Mutating a minibinder against an Oscillospiraceae transcriptional repressor

The target is a transcriptional repressor from Oscillospiraceae, or possibly one domain of it, and the binder is a 67-residue miniprotein.

Target: MENLKAILKQNGIQVTQQRLDVLRVLKELNTHVTVDDVLAALKDRNINLTVATAYNILNTFEKKNVIMKINTAGEPVIYDVNTHDHIHVCDCETREVQDYDDRELMDLINGYFEKHPIKGVELKRVDVNIIGCIKH

Starting design: NEEDEIDAIILKIATLLYYRLLNKKKEFEGIKQLTVTLVVETNSKKKIRRTLMITIEEARDLIEAQQ

Backbone model:
Amino acid sequence: MENLKAILKQNGIQVTQQRLDVLRVLKELNTHVTVDDVLAALKDRNINLTVATAYNILNTFEKKNVIMKINTAGEPVIYDVNTHDHIHVCDCETREVQDYDDRELMDLINGYFEKHPIKGVELKRVDVNIIGCIKH
Amino acid sequence: NEEDEIDAIILKIATLLYYRLLNKKKEFEGIKQLTVTLVVETNSKKKIRRTLMITIEEARDLIEAQQ
Repeated sequence: MENLKAILKQNGIQVTQQRLDVLRVLKELNTHVTVDDVLAALKDRNINLTVATAYNILNTFEKKNVIMKINTAGEPVIYDVNTHDHIHVCDCETREVQDYDDRELMDLINGYFEKHPIKGVELKRVDVNIIGCIKH
Repeated sequence: NEEDEIDAIILKIATLLYYRLLNKKKEFEGIKQLTVTLVVETNSKKKIRRTLMITIEEARDLIEAQQ
């Protein structure tokens, strides 16, 4: 709980208990989650939110860059509380999202920005999301 | 302006990603869409988030138009 209020305030989100509860379970799960995952985690703590309320909170968090939405080709919407650099692959058949480790790709991206810098702009993060059919 | 420059770079990065992923066809049966998000910070400490979402067909068309 220690920094949850600060995270919301720093990102321009009015602090409410419901928003603190959602942020807490997102941090505890620390993985790729759907609204249903969030609702189940809240229910384990005897906290009951409607689907609509949970969606509104998660969408506010995404709009304010507290979490990210992983762009998939369909439903369900998947969120990630980890907003640091990494690559996601969404399988076109299973719709599972996984982290994809490709250091060479990240080096290529960072190298391009180093060669073509924008004056007064510092690259802080690159997120890559791939939607494709993984061969088994 | 800065947003236009950021958009130009993100498009170029998407192009580089497209070519990189073509070399990884063995791992993927078909790539349908690429999403690239850049988060940058200006000297004034303003954070700017820009996202390009592009289908594989759109990426191919853009690359051919640049040739």

The binder's first strand pairs through its backbone with the target strand running from Glu122 to Ile131. Its first helix lies against target Leu105, Ile109, Tyr112 and Phe113, and the loop between helix and strand reaches target Tyr100 and Lys135. All structures and outcomes here are computed, and none is measured. Mutations are always in the binder, and each mutant is compared with the baseline, the best design so far.

1. Against the starting baseline, leucine in place of Ile13, methionine in place of Leu16, serine in place of Leu17 and isoleucine in place of Val39 likely tie on binding. In the helix, Ser17 loses target Val128, while Leu13 adds target Tyr112 and Met16 adds target Leu108, so the changes may offset each other. Ile39 preserves the strand pairing. The baseline stays.

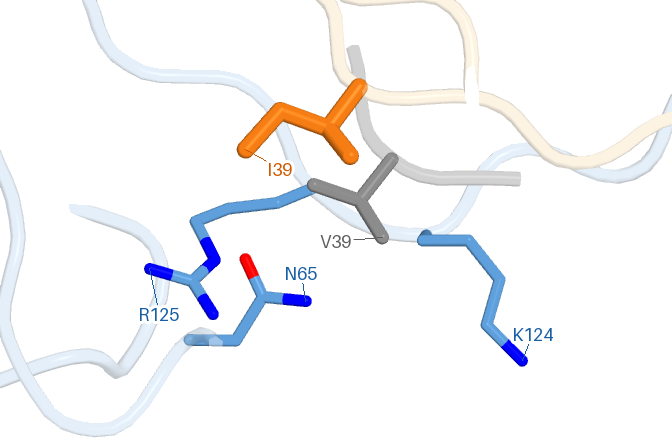
Isoleucine in place of Val39 near target Asn65, Lys124 and Arg125, with the old side chain gray, the new one orange and target residues blue. Throughout, dashed lines are the polar contacts of just the one model drawn; the text goes by what most predictions agree on, which may be fewer bonds.

2. Alanine in place of Lys24 with leucine in place of Glu27 is predicted not to move binding. Both positions give up hydrogen bonds to target Tyr100, and the salt bridge from Lys24 to target Asp102 goes too. Leu27 rests against Tyr100 instead. These polar links seem replaceable, perhaps because water competes for them. Neither mutation is kept.

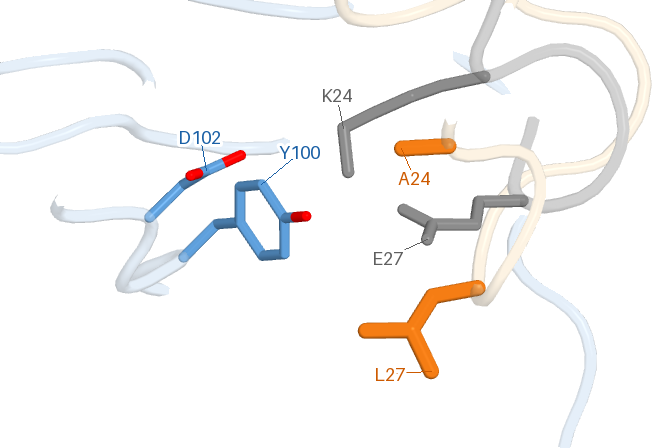
Leucine in place of Glu27 and alanine in place of Lys24, with target Tyr100 and Asp102.

3. The binder bearing glutamate in place of Gln33 and arginine in place of Glu41 is expected to stick worse than the baseline. It has no reliable modelled position on the target. Glu41 forms a salt bridge with target Lys124, which arginine might repel, but Gln33's packing against target Ile131 could also matter. Both mutations are dropped.

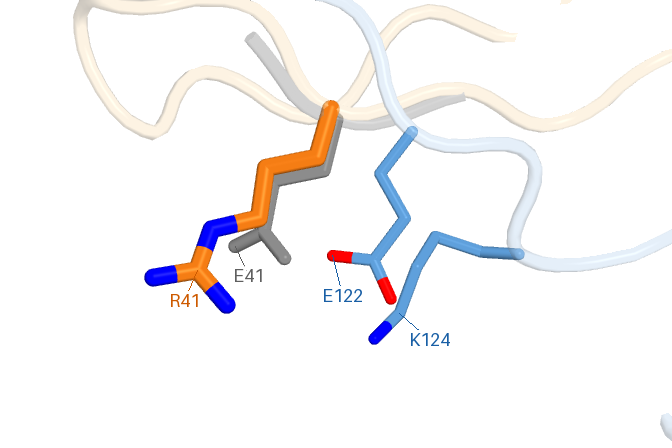
Arginine in place of Glu41, laid onto the baseline's pose beside target Glu122 and Lys124.

4. The mutant with tryptophan in place of Lys12, isoleucine in place of Leu17 and asparagine in place of Arg20 is predicted to preserve affinity. Trp12 still meets target Tyr112, and Ile17 adds target Ile109. Asn20 forfeits salt bridges to target Asp102 and Glu104, although binder Lys24 picks up Glu104. Gains and losses may cancel, and the baseline stands.

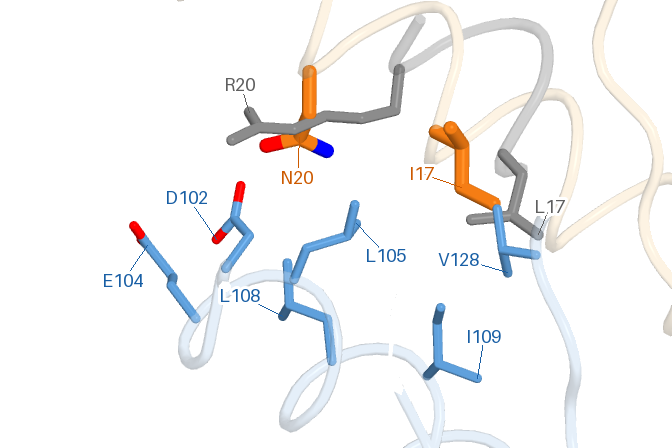
Isoleucine in place of Leu17 and asparagine in place of Arg20, with target Asp102, Glu104, Leu105, Ile109 and Val128.

5. Against the baseline, proline in place of Leu21, lysine in place of Phe28 and arginine in place of Glu41 likely lose on binding. Again the complex cannot be modelled with confidence. Proline tends to break helices and removes the leucine touching target Ile130, while lysine puts charge where Phe28 meets target Val89. Arg41 is shared with mutant 3, making it a suspect. None is kept.

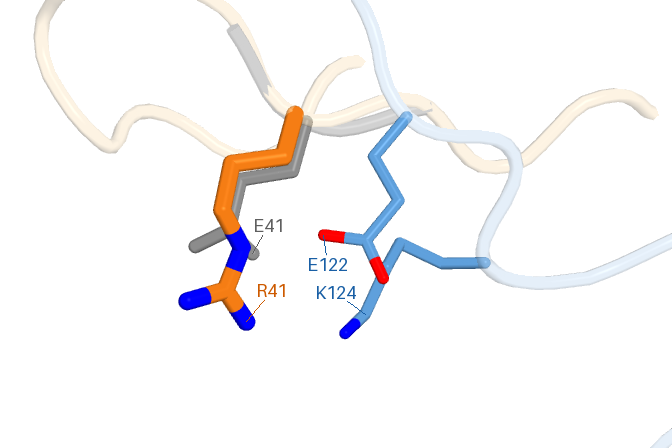
Arginine in place of Glu41, overlaid on the baseline's pose with target Glu122 and Lys124.

6. Isoleucine in place of Leu17 with glycine in place of Glu27 greatly improves predicted binding. Ile17 touches target Ile109 as well as Leu105 and Val128. Gly27 gives up hydrogen bonds to target Tyr100 and Lys135, but its flexibility may let the loop settle, since binder Phe28 now reaches target Ile130. Ile17 also appears in the tie of mutant 4, so it cannot take sole credit. This becomes the baseline.

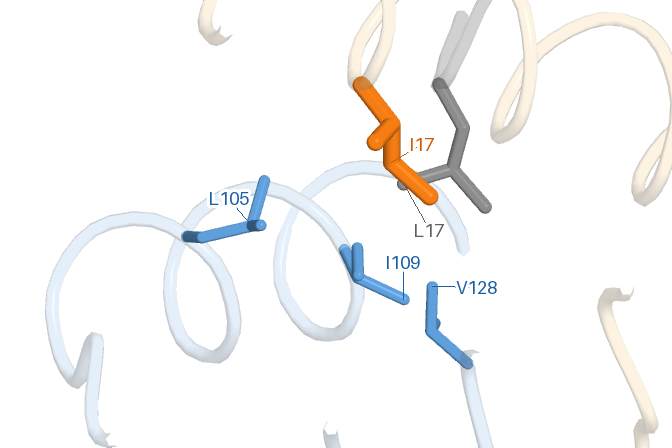
Isoleucine in place of Leu17, with target Leu105, Ile109 and Val128.

7. The binder bearing serine in place of Ile6 and alanine in place of Leu38 is expected to stick worse than the baseline. Ile6 only grazes target Ile118, but Leu38 sits against target Leu123 and Val126. Alanine is probably too short to fill that hydrophobic space, and binder Phe28 and Leu34 also lose target Ile130. The baseline stays.

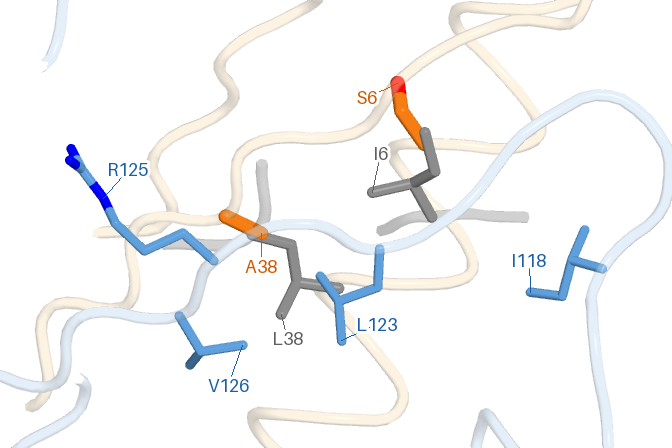
Alanine in place of Leu38 and serine in place of Ile6, with target Ile118, Leu123, Arg125 and Val126.

8. The mutant with valine in place of Lys12 and glutamine in place of Leu21 is predicted to lower affinity sharply. Val12 keeps target Tyr112, whereas Gln21 nearly loses target Ile130. Binder Phe28 also parts from target Tyr100 and Ile130, and Ile17 from target Ile109. A polar amide plausibly unsettles this whole hydrophobic cluster. Both mutations are dropped.

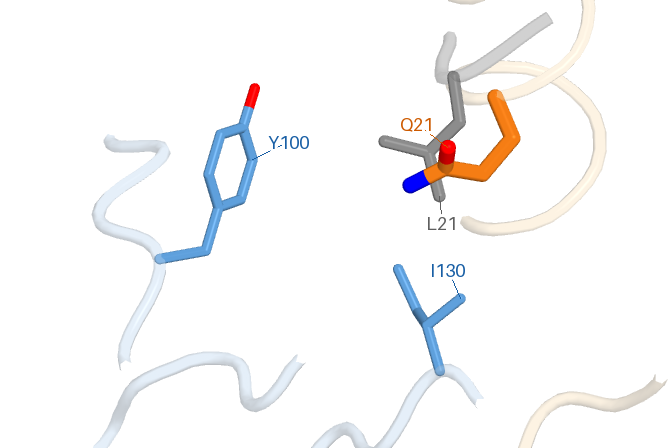
Glutamine in place of Leu21, with target Tyr100 and Ile130.

9. Against the baseline, arginine in place of Lys24, serine in place of Thr35 and leucine in place of Glu41 likely lose on binding. Arg24 reproduces the lysine's contacts. Ser35 and Leu41 keep the strand pairing, but the first lets go of target Asn71 and the second cannot form the salt bridge to target Lys124. Either loss could be responsible, and the baseline stands.

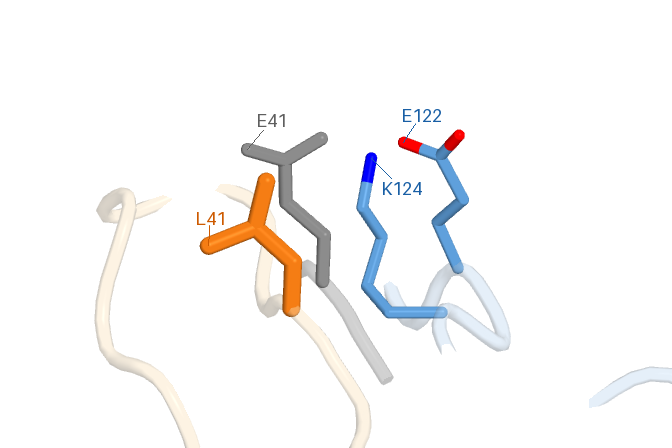
Leucine in place of Glu41, with target Glu122 and Lys124.

10. Together, tyrosine in place of Arg20, methionine in place of Phe28, threonine in place of Leu34 and asparagine in place of Thr37 impair predicted binding. Tyr20 trades salt bridges for broader packing and a hydrogen bond to target Asp102, and Asn37 keeps its backbone pairing. Met28 leaves the target and Thr34 only brushes target Ile130, so thinner hydrophobic cover is the likelier cause. None is kept.

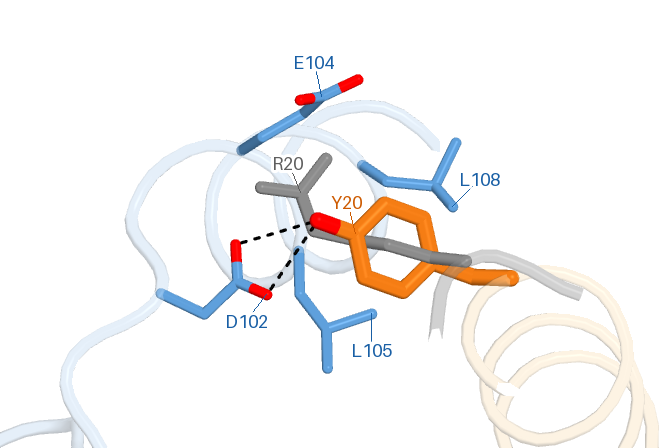
Tyrosine in place of Arg20, with target Asp102, Glu104, Leu105 and Leu108.

11. The binder bearing glutamine in place of Glu2, arginine in place of Lys26, serine in place of Gly27 and alanine in place of Glu41 is expected to stick worse than the baseline. Gln2 gains a hydrogen bond to the backbone of target Lys119, while Arg26 and Ser27 make no lasting contact. Ala41 removes the salt bridge to target Lys124, and binder Phe28 slips off target Ile130. Either may outweigh the new bond, and the baseline stays.

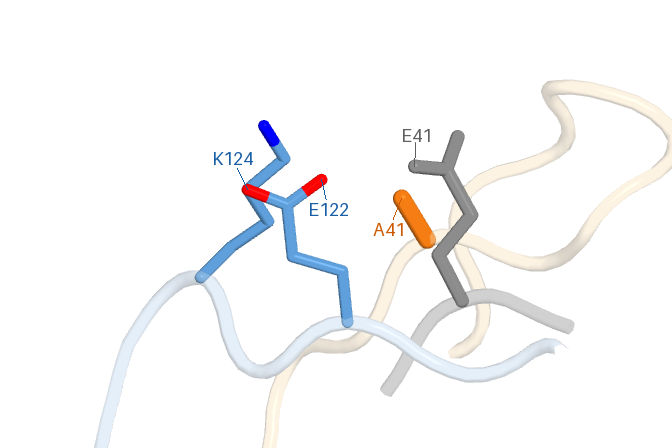
Alanine in place of Glu41, with target Glu122 and Lys124.

12. The mutant with leucine in place of Ile9, alanine in place of Val40 and asparagine in place of Thr42 is predicted to enhance affinity. Leu9 meets the same target residues as before: Tyr112, Phe113 and Ile118. On the strand, Ala40 loses target Val121 and Asn42 only skims it. The contacts do not explain the gain. All three mutations enter the baseline.

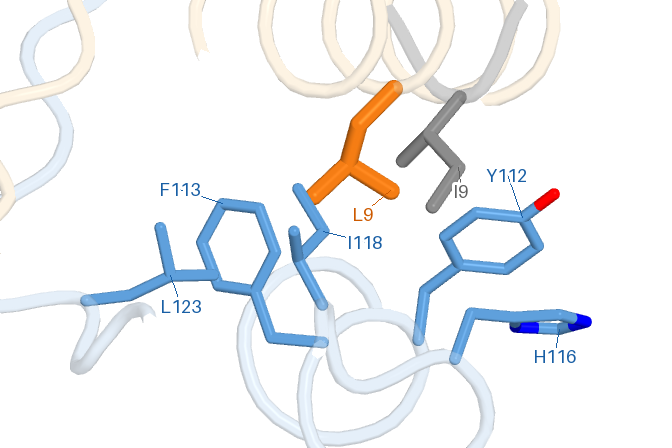
Leucine in place of Ile9, with target Tyr112, Phe113, His116 and Ile118.

13. Against the baseline, arginine in place of Lys12, alanine in place of Ile13, phenylalanine in place of Arg20 and histidine in place of Thr51 likely win on binding. Phe20 gives up salt bridges but still lies against target Glu104 and Leu105. His51, on the second strand, hydrogen-bonds to target Asn71, which threonine hardly reaches. Arg12 eases off target Tyr112 and Ala13 off Ile109, while binder Lys25 gains a salt bridge to target Asp102. The ring and the new polar links may all help, and all four mutations are carried forward.

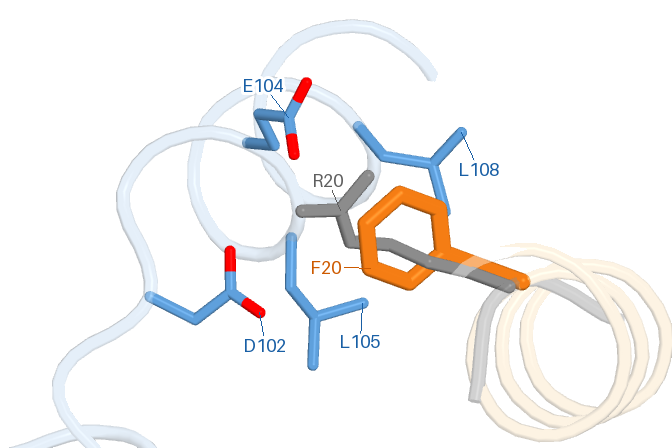
Phenylalanine in place of Arg20, with target Asp102, Glu104, Leu105 and Leu108.

14. Combining methionine in place of Glu2, tryptophan in place of Leu9 and glutamine in place of Asn43 leaves predicted binding about the same. Met2 and Gln43 keep their partners. Trp9 adds target Pro117 and hydrogen bonds to target Tyr112 and His116, while binder Ile6 loses target Ile118. More contact need not mean a better design, and the baseline stands.

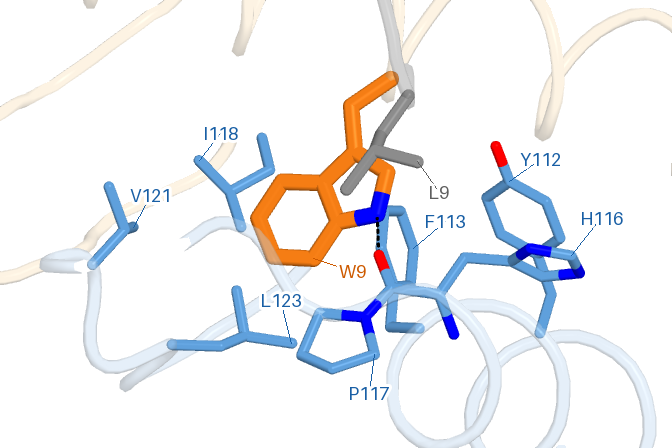
Tryptophan in place of Leu9, with target Tyr112, Phe113, His116, Pro117 and Ile118.

15. The binder bearing alanine in place of Phe20, arginine in place of Lys25, isoleucine in place of Gln33 and isoleucine in place of Lys47 is expected to stick far worse than the baseline. Ala20 scarcely reaches target Leu105, and binder Ile17 loses it too, which suggests that this patch needs cover. Arg25 drops the salt bridge to target Asp102, though binder Lys24 takes it over. Ile33 keeps target Ile131, and Ile47 sheds only faint contacts. None is kept.

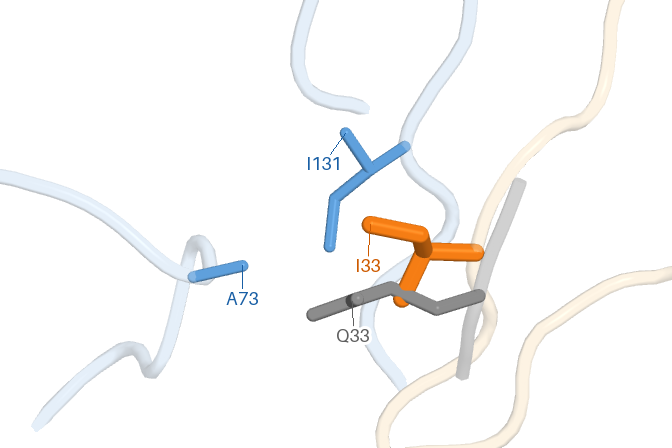
Isoleucine in place of Gln33, with target Ala73 and Ile131.

16. The mutant with methionine in place of Glu2, valine in place of Ile31 and phenylalanine in place of Leu38 is predicted to preserve affinity. Met2 stays on target Val121, Val31 adds target Ile134, and Phe38 exchanges target Val126 for Val121. Binder Asn43 loses its backbone bond to target Gly120. These hydrophobic swaps appear tolerated, and the baseline stays.

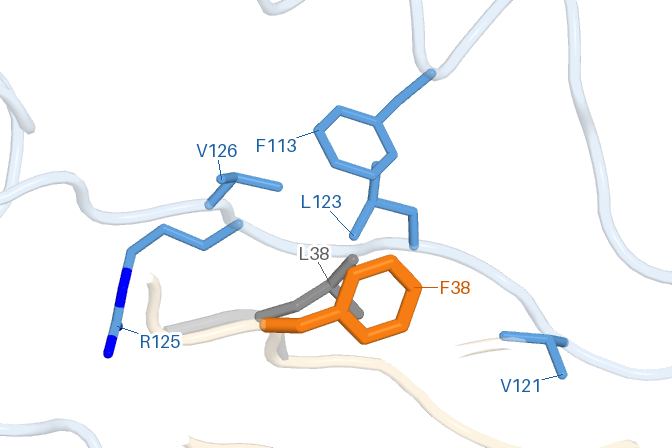
Phenylalanine in place of Leu38, with target Phe113, Val121, Leu123 and Val126.

The best design is mutant 13, which also carries the mutations of mutants 6 and 12. Its interface is modelled with confidence, and its predicted binding is far better than that of the start.

Final design: NEEDEIDALILRAATLIYYFLLNKKKGFEGIKQLTVTLVAENNSKKKIRRHLMITIEEARDLIEAQQ

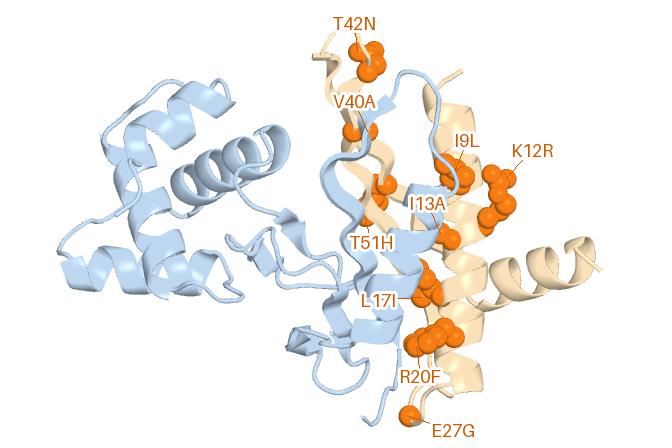
The final complex, with the target pale blue, the binder pale orange and side chains that differ from the start as orange spheres.

The predictions favor a binder that pairs a strand with target residues 122 to 131 and covers the hydrophobic surface beside it. Because the mutations come in groups, each preference is an inference. Binder Leu21, Phe28 and Leu34 supply the large nonpolar side chains that seem to suit target Ile130, with flexible glycine at loop position 27. Isoleucine at binder position 17 and phenylalanine at 20 cover target Leu105. Leucine or a larger hydrophobic residue fits positions 9 and 38, around target Phe113, while alanine suffices at 13 and 40.

Among the binder's polar positions, the predictions favor Thr35 and His51 beside target Asn71, and glutamate at 41 near target Lys124. Every mutant replacing Glu41 fares worse, although its salt bridge is absent from the final model. The salt bridges from binder positions 20 and 24 appear dispensable. The changes to avoid are proline or glutamine at 21, loss of the ring at 28, threonine at 34, alanine at 20 or 38, and positive charge at 41.